Client: This site on a putative 3-methyladenine DNA glycosylase mixes arginines and lysines with exposed aromatic rings and open stretches of backbone. How does a small protein satisfy groups that are comfortable in water while covering their greasy neighbours?

The target sequence: MIKQKYTRLSRDFFCRDVLEVAPELIGKVLVRKFENGETLRLVINETEAYRGEEDLGCHASKGRTSRTEVMYHKGGLVYVYLIYGMYWLLNFTTGRPNHPQAVLIRGSKEVSGPGRIGRKLKLDKSFYGEDVIISDRLWVEEPEDNNTLTTQISALPRIGIDYAGNYWSQKPWRFLESS

The starting minibinder, 68 residues long: QMSPRERALRATEDGLVGLYDKADELSGGKDKDQWEDPDQKKDLKHLSPEDQARVKELKARMKELLAQ

Folding the sequences together gives this model.
């Protein structure tokens, strides 16, 4: 595969535990290809991990529903959900089948906030279940070569899940590029 | 550094997401099918009157910020 750079993140990358995937996504490039051929590239700088049915901050804590179905599938699938009629929030499934986990993309160097990310990418319902390993319109890549990766990553509590109780809301499962 | 407007948008968005996730939790997680209730109006009925008023305030704030 000499002429092929292994730039797109593999299935194996996403089939790992979300606590490994979420911080490693910092610095990766979220790629959106539109029908007119234009390409948008966003450098991920903030993620949140949602880890299993036991995690009271995770949608899967309520079990397998039509909305959470994709979380129970293999890693590397898109889980989008609409919030307050306005934004599609972008998540990628991680881990193995029947072990529901997902990483929420909360920000990029170009656009901050999970709702605004979804809007910038022009996401909609049709992305639910999209497989980012084979998709022609949405995927994640390694950054360009010669990257001297010295990015420091801070781990902080997740935002907006106080209803999950002190134990789960204080888990340091939100990851930020430092400075 | 984010601008004051961008910081306000982020904070408003985070507040709305949090309140809607709380509403989903209070409903018992019986999120049937978001395609049938895309505005999540059924979930919002589970919030306290105070939290429902807060949702209304944050929605108005979001609209104001986006119009700038």
């Amino acid at each position: 595969m000499i002429k092929q750079k292994y730039t797109r993140l593999s299935r194996d990358f996403f089939c790992r535990d979300v606590l490994e995937v979420a911080p490693e996504l910092i610095g990766k490039v979220l790629v959106r290809k539109f029908e007119n051929g234009e390409t948008l590239r966003l450098v991920i700088n903030e993620t949140e991990a949602y880890r299993g049915e036991e995690d009271l901050g995770c949608h899967a804590s309520k079990g397998r529903t039509s909305r959470t179905e994709v979380m129970y599938h293999k890693g590397g699938l898109v889980y989008v959900y609409l919030i307050y009629g306005m934004y599609w929030l972008l998540n990628f499934t991680t881990g193995r089948p029947n072990h529901p986990q997902a990483v929420l993309i909360r920000g990029s160097k170009e656009v901050s906030g999970p709702g605004r990310i979804g809007r910038k990418l022009k996401l909609d319902k049709s992305f639910y279940g999209e497989d980012v390993i084979i998709s022609d319109r949405l995927w994640v890549e390694e950054p360009e070569d010669n990257n001297t990766l010295t990015t420091q990553i801070s781990a902080l509590p997740r935002i907006g899940i106080d209803y999950a109780g002190n134990y789960w809301s204080q888990k340091p499962w939100r990851f930020l590029e430092s400075s | 550094q984010m601008s004051p407007r961008e910081r306000a948008l982020r904070a408003t968005e985070d507040g709305l997401v949090g309140l809607y996730d709380k509403a989903d939790e209070l409903s018992g997680g019986k999120d049937k099918d978001q395609w049938e209730d895309p505005d999540q109006k059924k979930d919002l009925k589970h919030l306290s009157p105070e939290d429902q008023a807060r949702v209304k305030e944050l929605k108005a704030r979001m609209k104001e910020l986006l119009a700038q």

Consultant: We can approach that by comparing the variant at each step with the incumbent, the best design up to that point. All structures and outcomes here are computed predictions, with nothing measured. The starting binder lays its first helix across the site, and the loop after it adds further contacts.

Client: Take D24E. Binder Asp24, on the first helix, forms a salt bridge with target Arg67. Would this substitution be a step backward?

Consultant: Yes, predicted binding worsens, and the starting design remains the incumbent. The variant has no dependable placement, so its contacts cannot be read. Glutamate keeps the charge and adds a methylene, which suggests that fit matters here beyond simply carrying a negative charge.

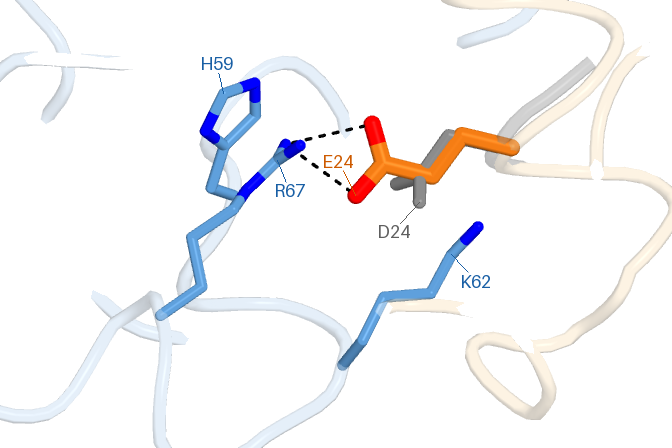
D24E beside target His59, Lys62 and Arg67, with the old side chain in gray, the new one in orange and target residues in blue. Only one of the repeated predictions is pictured each time, with dashes for its possible hydrogen bonds; the text follows the consensus of the predictions, so the two can differ.

Client: R10Y and V17Y come together on the first helix. Binder Arg10 pairs with target Glu46 and hydrogen-bonds to Ser112, though it lies near the like charges of Arg106 and Arg174. Binder Val17 rests against target Ile83 and Leu89. Is predicted binding stronger or weaker?

Consultant: Far weaker, with no trustworthy pose, so neither is kept. Losing the salt bridge could be responsible, as could forcing a large ring into a space suited to valine. This step cannot separate the two.

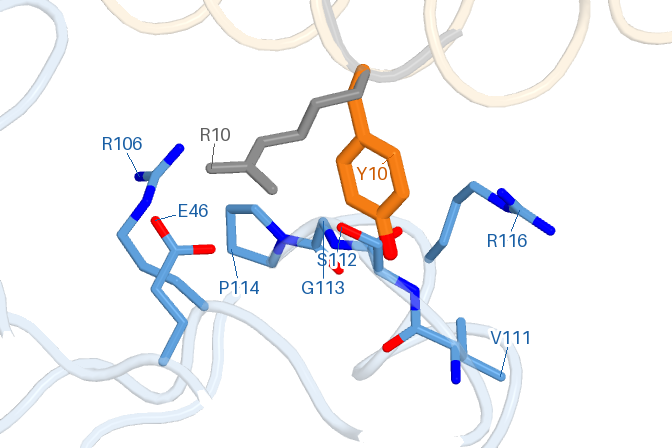
R10Y laid onto the earlier design's pose, near target Glu46, Arg106 and Ser112.

Client: In E25Y, the old binder Glu25, also on the first helix, makes a salt bridge with target Lys62 and touches Tyr163. Is the effect on predicted affinity enhancing, neutral or detrimental?

Consultant: Strongly enhancing, and this becomes the incumbent. Tyr25 lies against both target residues and has a backbone hydrogen bond with Lys62. Elsewhere, binder Asp21 gains a hydrogen bond to target Tyr81. Lysine has a long hydrocarbon stem, and covering it alongside an aromatic neighbour may be worth more than an exposed ion pair.

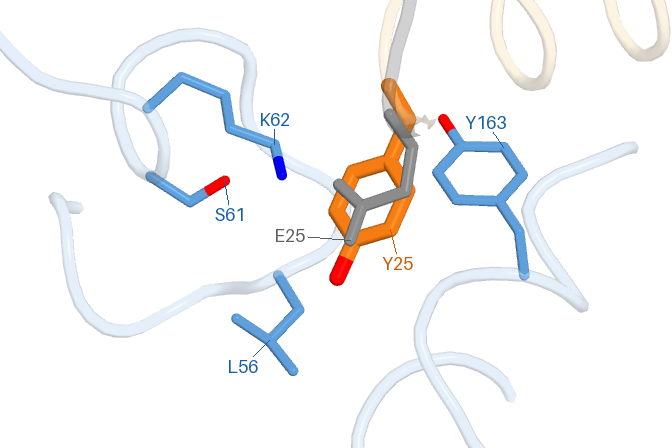
E25Y with target Leu56, Ser61, Lys62 and Tyr163.

Client: Now D24Y with K32D. Binder Asp24 has its bridge to target Arg67, while binder Lys32, in the loop, has no consistent partner. Would the pair set the binder back?

Consultant: No, it is a predicted step forward, and both join the incumbent. Tyr24 contacts target His59, Lys62 and Arg67 and hydrogen-bonds to Thr65. Asp32 forms a salt bridge with target Arg67, as does binder Asp43. Plausibly the ring fills space while the loop takes over the charge pairing, but the gain belongs to the two substitutions together.

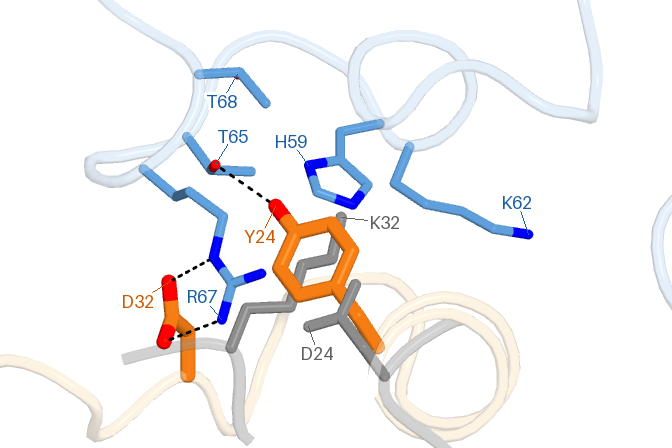
D24Y and K32D with target His59, Lys62, Thr65 and Arg67.

Client: E6D and L9A shorten two side chains early in the first helix. Binder Glu6 only grazes target Arg116, and binder Leu9 leans on it. Stronger or weaker in the prediction?

Consultant: Neither; about equal, so the incumbent stays. Asp6 forms a salt bridge with target Arg116, while Ala9 scarcely reaches it. The gain and loss may offset each other, or both contacts may matter little.

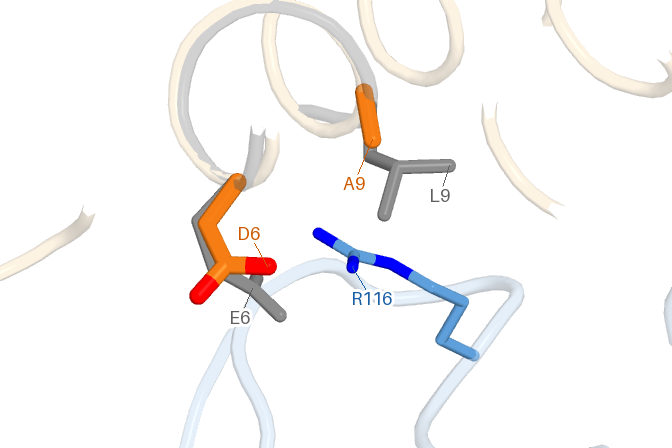
E6D and L9A beside target Arg116.

Client: Next come A8L and Q34I. Binder Ala8, on the first helix, has no regular target contact. Binder Gln34, in the loop, touches target Tyr81 and Leu82 and hydrogen-bonds to the Leu82 backbone. How would you classify the effect?

Consultant: Neutral for predicted affinity, and neither is carried forward. Leu8 still finds no partner, and Ile34 sits against target Arg67 instead. Binder Tyr20 gains contacts with target Arg67 and Tyr81, so rearrangement may make up for the lost hydrogen bond.

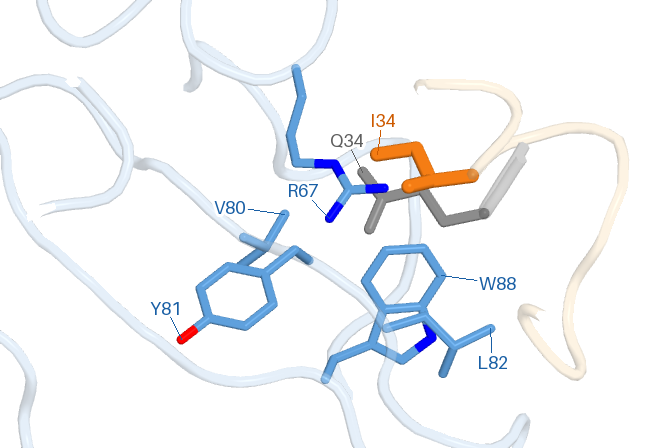
Q34I with target Arg67, Tyr81, Leu82 and Trp88.

Client: Consider E13Y with D32G. Binder Glu13, on the first helix, lies against target Tyr87 and Gly113 through Gly115, hydrogen-bonding to the backbone of Gly115 and Arg116. Binder Asp32 holds the loop's bridge to target Arg67. Is this a step backward?

Consultant: Yes, predicted binding worsens greatly, and the incumbent stands. Tyr13 still touches that target segment, but trades the original hydrogen bonds for one to the Gly113 backbone. Gly32 loses the salt bridge and may loosen the loop. Either substitution, or both, could account for the drop.

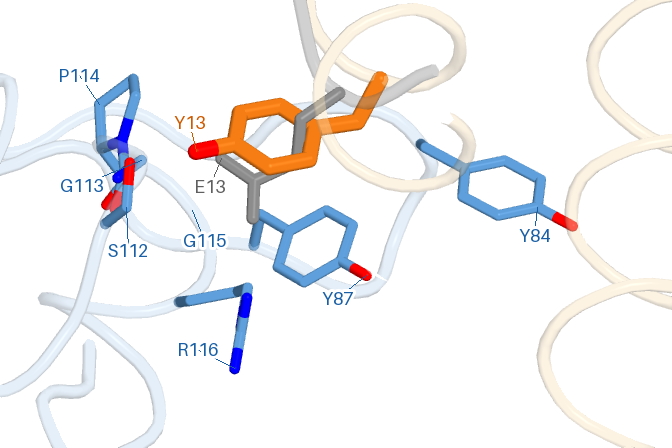
E13Y with target Tyr87, Gly113, Pro114, Gly115 and Arg116.

Client: Y20W enlarges binder Tyr20, which sits on the first helix against target Ile83 and Tyr84. Which word fits the expected binding, stronger or weaker?

Consultant: Neither; it is about the same, and Tyr20 stays. Trp20 keeps those partners and also reaches target His59, Arg67 and Tyr81. Meanwhile binder Val17 loses target Ile83, and binder Glu13 loses target Tyr87. The bigger ring may gain its contacts at its neighbours' expense.

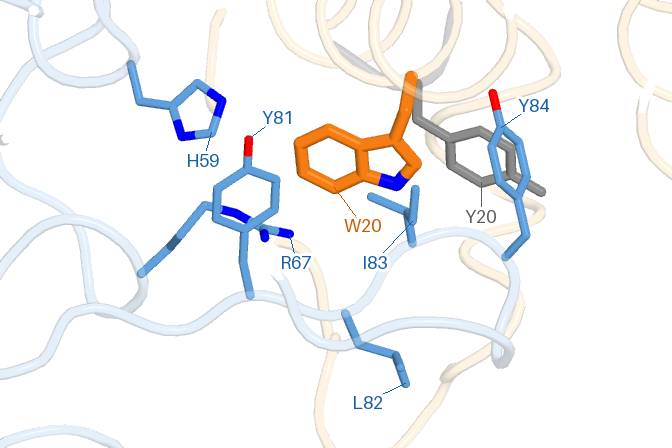
Y20W with target His59, Arg67, Tyr81, Ile83 and Tyr84.

Client: Y24T removes the first-helix ring that touches target His59, Lys62 and Arg67 and bonds to Thr65. Enhancing, neutral or detrimental?

Consultant: Detrimental to predicted affinity, so Tyr24 is retained. Thr24 hydrogen-bonds to target Arg67 but gives up the broad packing, and binder Gln34 loses its bond to the target Leu82 backbone. Because binder Asp32 is present in both designs, this comparison isolates position 24. The ring's reach and surface appear to supply something a small hydroxyl side chain cannot.

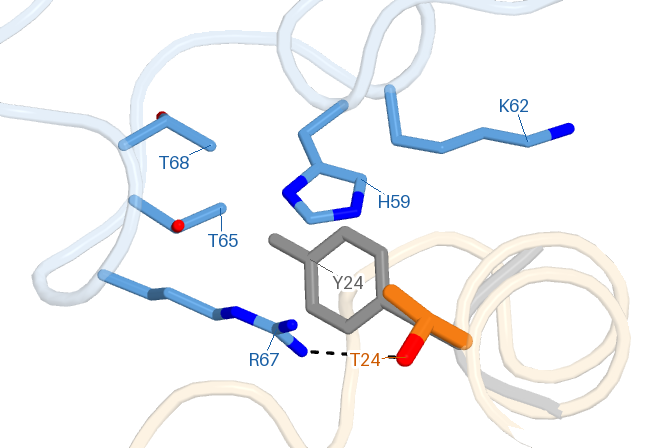
Y24T with target His59, Lys62, Thr65 and Arg67.

Client: D43L replaces binder Asp43, on the second helix, which has a salt bridge with target Arg67. Would the binder lose ground?

Consultant: No, predicted binding improves, and Leu43 enters the incumbent. It hardly touches target Arg67, and binder Leu9 and Leu66 lose packing against target Arg116 and Met86, respectively. The contacts do not explain the gain. One possibility is that this carboxylate is redundant with binder Asp32 already serving the same arginine.

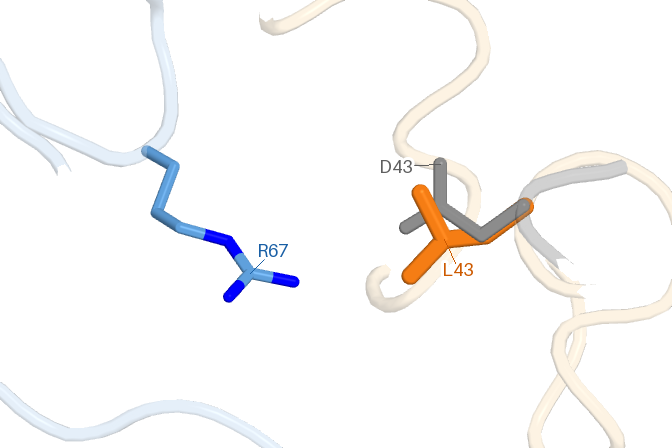
D43L beside target Arg67.

Client: E13I is paired with W35F. Binder Glu13 has its hydrogen bonds to the target Gly115 and Arg116 backbone, and binder Trp35, in the loop, lies against target Trp88, Lys125 and Tyr128. Is modelled binding stronger or weaker?

Consultant: About equal, leaving the incumbent unchanged. Ile13 contacts target Tyr87, Pro114 and Arg116 without those hydrogen bonds, while Phe35 keeps target Trp88 and Lys125 but misses Tyr128. Nonpolar packing may be able to stand in for the glutamate's bonds, at least in this pairing.

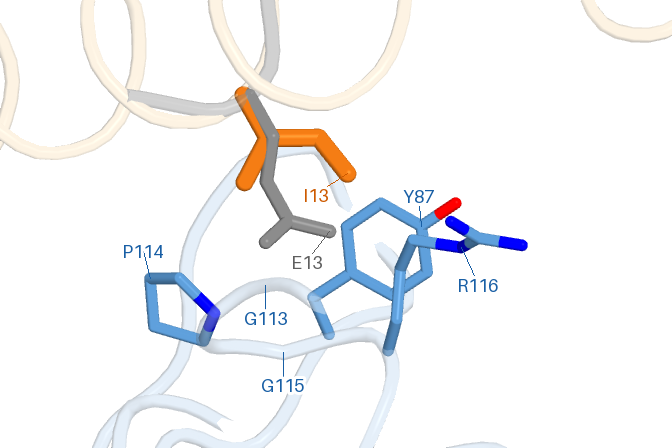
E13I with target Tyr87, Pro114, Gly115 and Arg116.

Client: G28Y puts a ring at binder Gly28, a loop residue that just brushes target Lys62. Which class does that fall into?

Consultant: Detrimental, by the prediction, so Gly28 stays. Tyr28 does settle against target Lys62, so the contacts alone give no reason for the loss. Glycine permits backbone angles that other residues resist, and the loop may depend on that freedom.

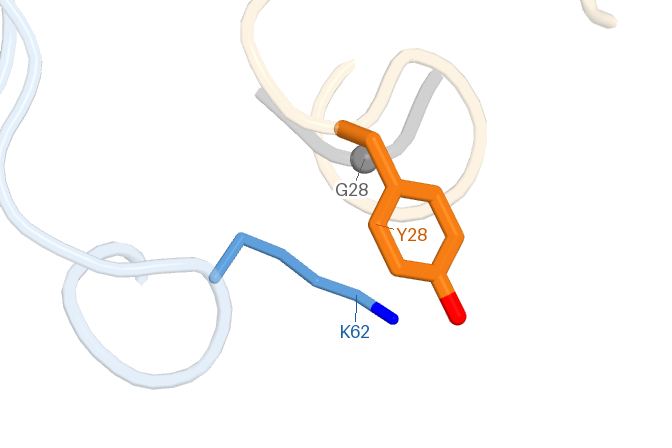
G28Y beside target Lys62.

Client: E13P and K22I both fall on the first helix. Binder Glu13 meets the target backbone around Gly115, and binder Lys22 rests on target Tyr163. Would these be a step backward?

Consultant: Yes, predicted binding is far worse, and both are dropped. No reliable pose emerges. Proline lacks the amide hydrogen that a helix uses for its own bonding, making it the natural suspect, although a contribution from Ile22 cannot be excluded.

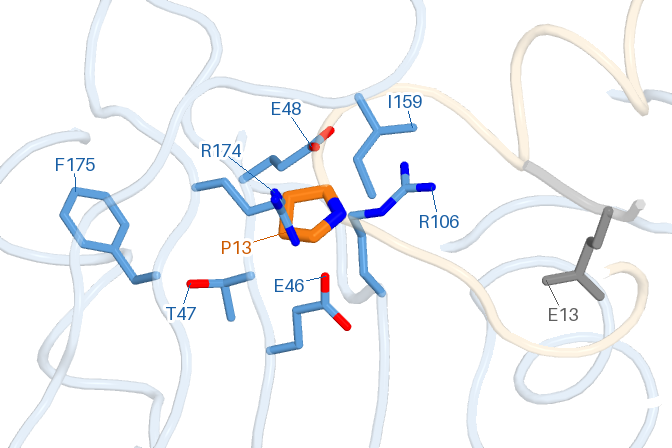
E13P laid onto the earlier design's pose, with target Glu46, Arg106, Ile159 and Arg174.

Client: P38Y changes binder Pro38, in the loop, which makes only glancing contact with target Leu82 and Gly85. Stronger or weaker?

Consultant: Neither; computed binding is about equal, and Pro38 remains. Tyr38 lies against target Leu82 and Trp88. The added packing may be offset by the loss of proline's rigidity.

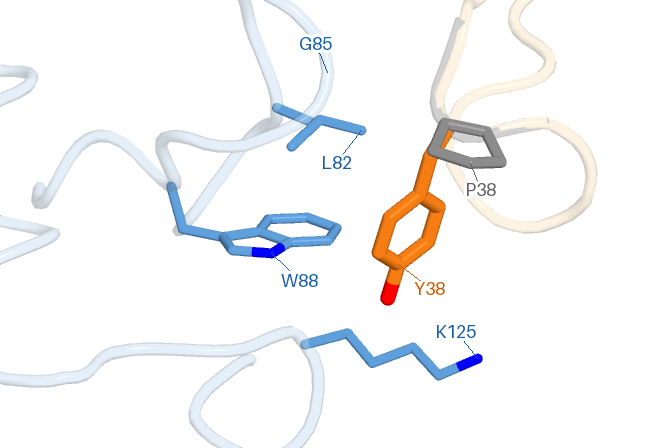
P38Y with target Leu82, Gly85, Trp88 and Lys125.

Client: What about L9M? In the incumbent, binder Leu9 on the first helix scarcely reaches target Arg116. Is it enhancing, neutral or detrimental?

Consultant: Neutral for predicted affinity, so it is not adopted. Met9 makes fuller contact with target Arg116. Since alanine is also tolerated here alongside E6D, that contact probably contributes little.

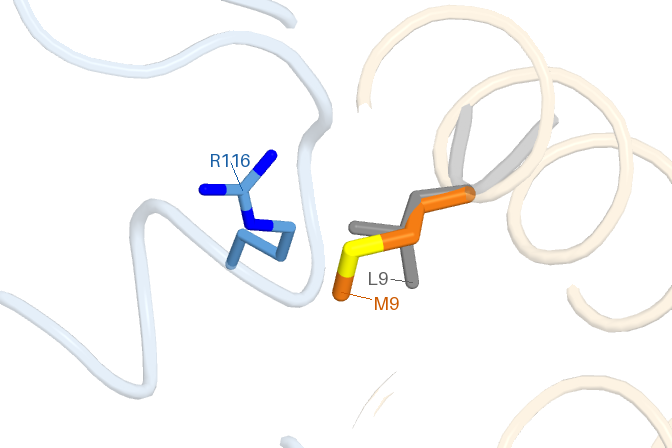
L9M beside target Arg116.

Client: Q40M alters binder Gln40, a loop residue that touches target Leu82 and hydrogen-bonds to its backbone. Would that move the binder backward?

Consultant: No, the prediction is more like standing still, and Gln40 is kept. Met40 preserves the packing without the hydrogen bond. That bond may bring little net benefit, since both partners could otherwise bond to water.

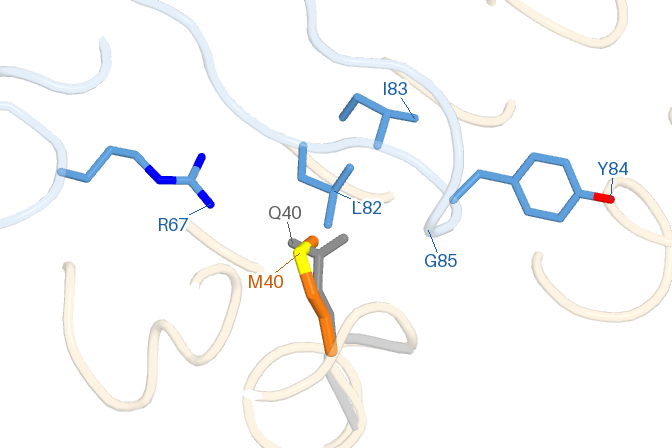
Q40M with target Arg67, Leu82, Ile83 and Tyr84.

Client: G18S adds a small side chain at binder Gly18, on the first helix, which lightly touches target Gly160 and Tyr163. Is expected binding stronger or weaker?

Consultant: Neither; about equal, and the incumbent holds. Ser18 sits against target Gly160 and hydrogen-bonds to its backbone. There seems to be room for serine, but the new bond may only repay the cost of shedding water.

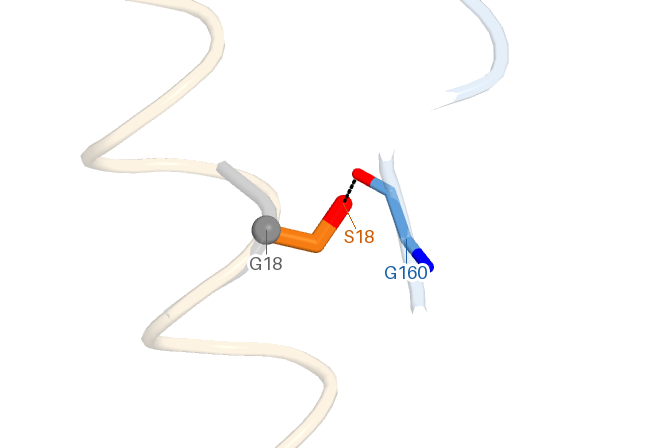
G18S beside target Gly160.

Client: Which design comes out best overall?

Consultant: The one carrying D24Y, E25Y, K32D and D43L. Its predicted binding is far better than the starting design's, and its interface is modelled with confidence.

Its sequence: QMSPRERALRATEDGLVGLYDKAYYLSGGKDDDQWEDPDQKKLLKHLSPEDQARVKELKARMKELLAQ

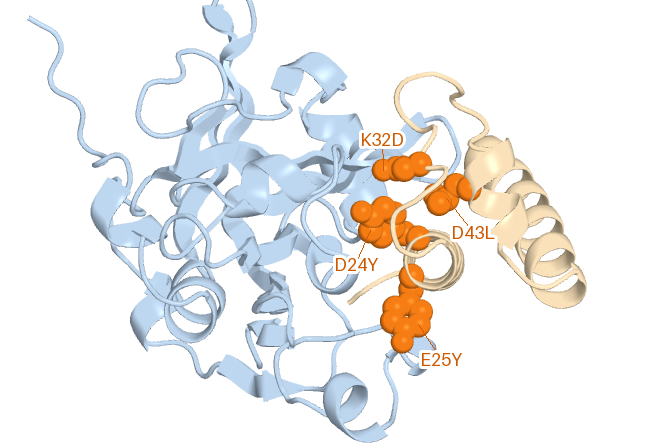
The whole final complex, with the target in pale blue, the binder in pale orange and side chains that differ from the start as orange spheres.

Client: So what does this target want from a binder?

Consultant: The predictions most clearly favor tyrosines at binder positions 24 and 25, covering target His59, Lys62, Arg67 and Tyr163. Each is supported by a single-substitution comparison. They also favor leucine over aspartate at binder position 43, with Asp32 present to pair with target Arg67, though the worth of Asp32 is never isolated.

Along the rest of the first helix, the modelled interface uses binder Arg10 and Asp14 to pair with target Glu46 and Arg106. Binder Leu16, Val17 and an aromatic ring at position 20 cover the target patch around Ile83 and Tyr84, and binder Asp21 hydrogen-bonds to target His59 and Tyr81. An aromatic residue at binder position 35 meets target Trp88 and Lys125. Several of these roles rest on the structure alone. Binder position 13 accepts glutamate or, alongside W35F, isoleucine, while the variants involving positions 6, 8, 9, 18, 34, 38 and 40 change little.

The predictions disfavor glutamate or threonine at binder position 24 and tyrosine in place of Gly28. They strongly disfavor three pairs: R10Y with V17Y, E13Y with D32G, and E13P with K22I. Overall, they favor an intact helix with aromatic rings placed where they fit against the target's basic side chains, since an added contact or salt bridge does not by itself promise better predicted binding.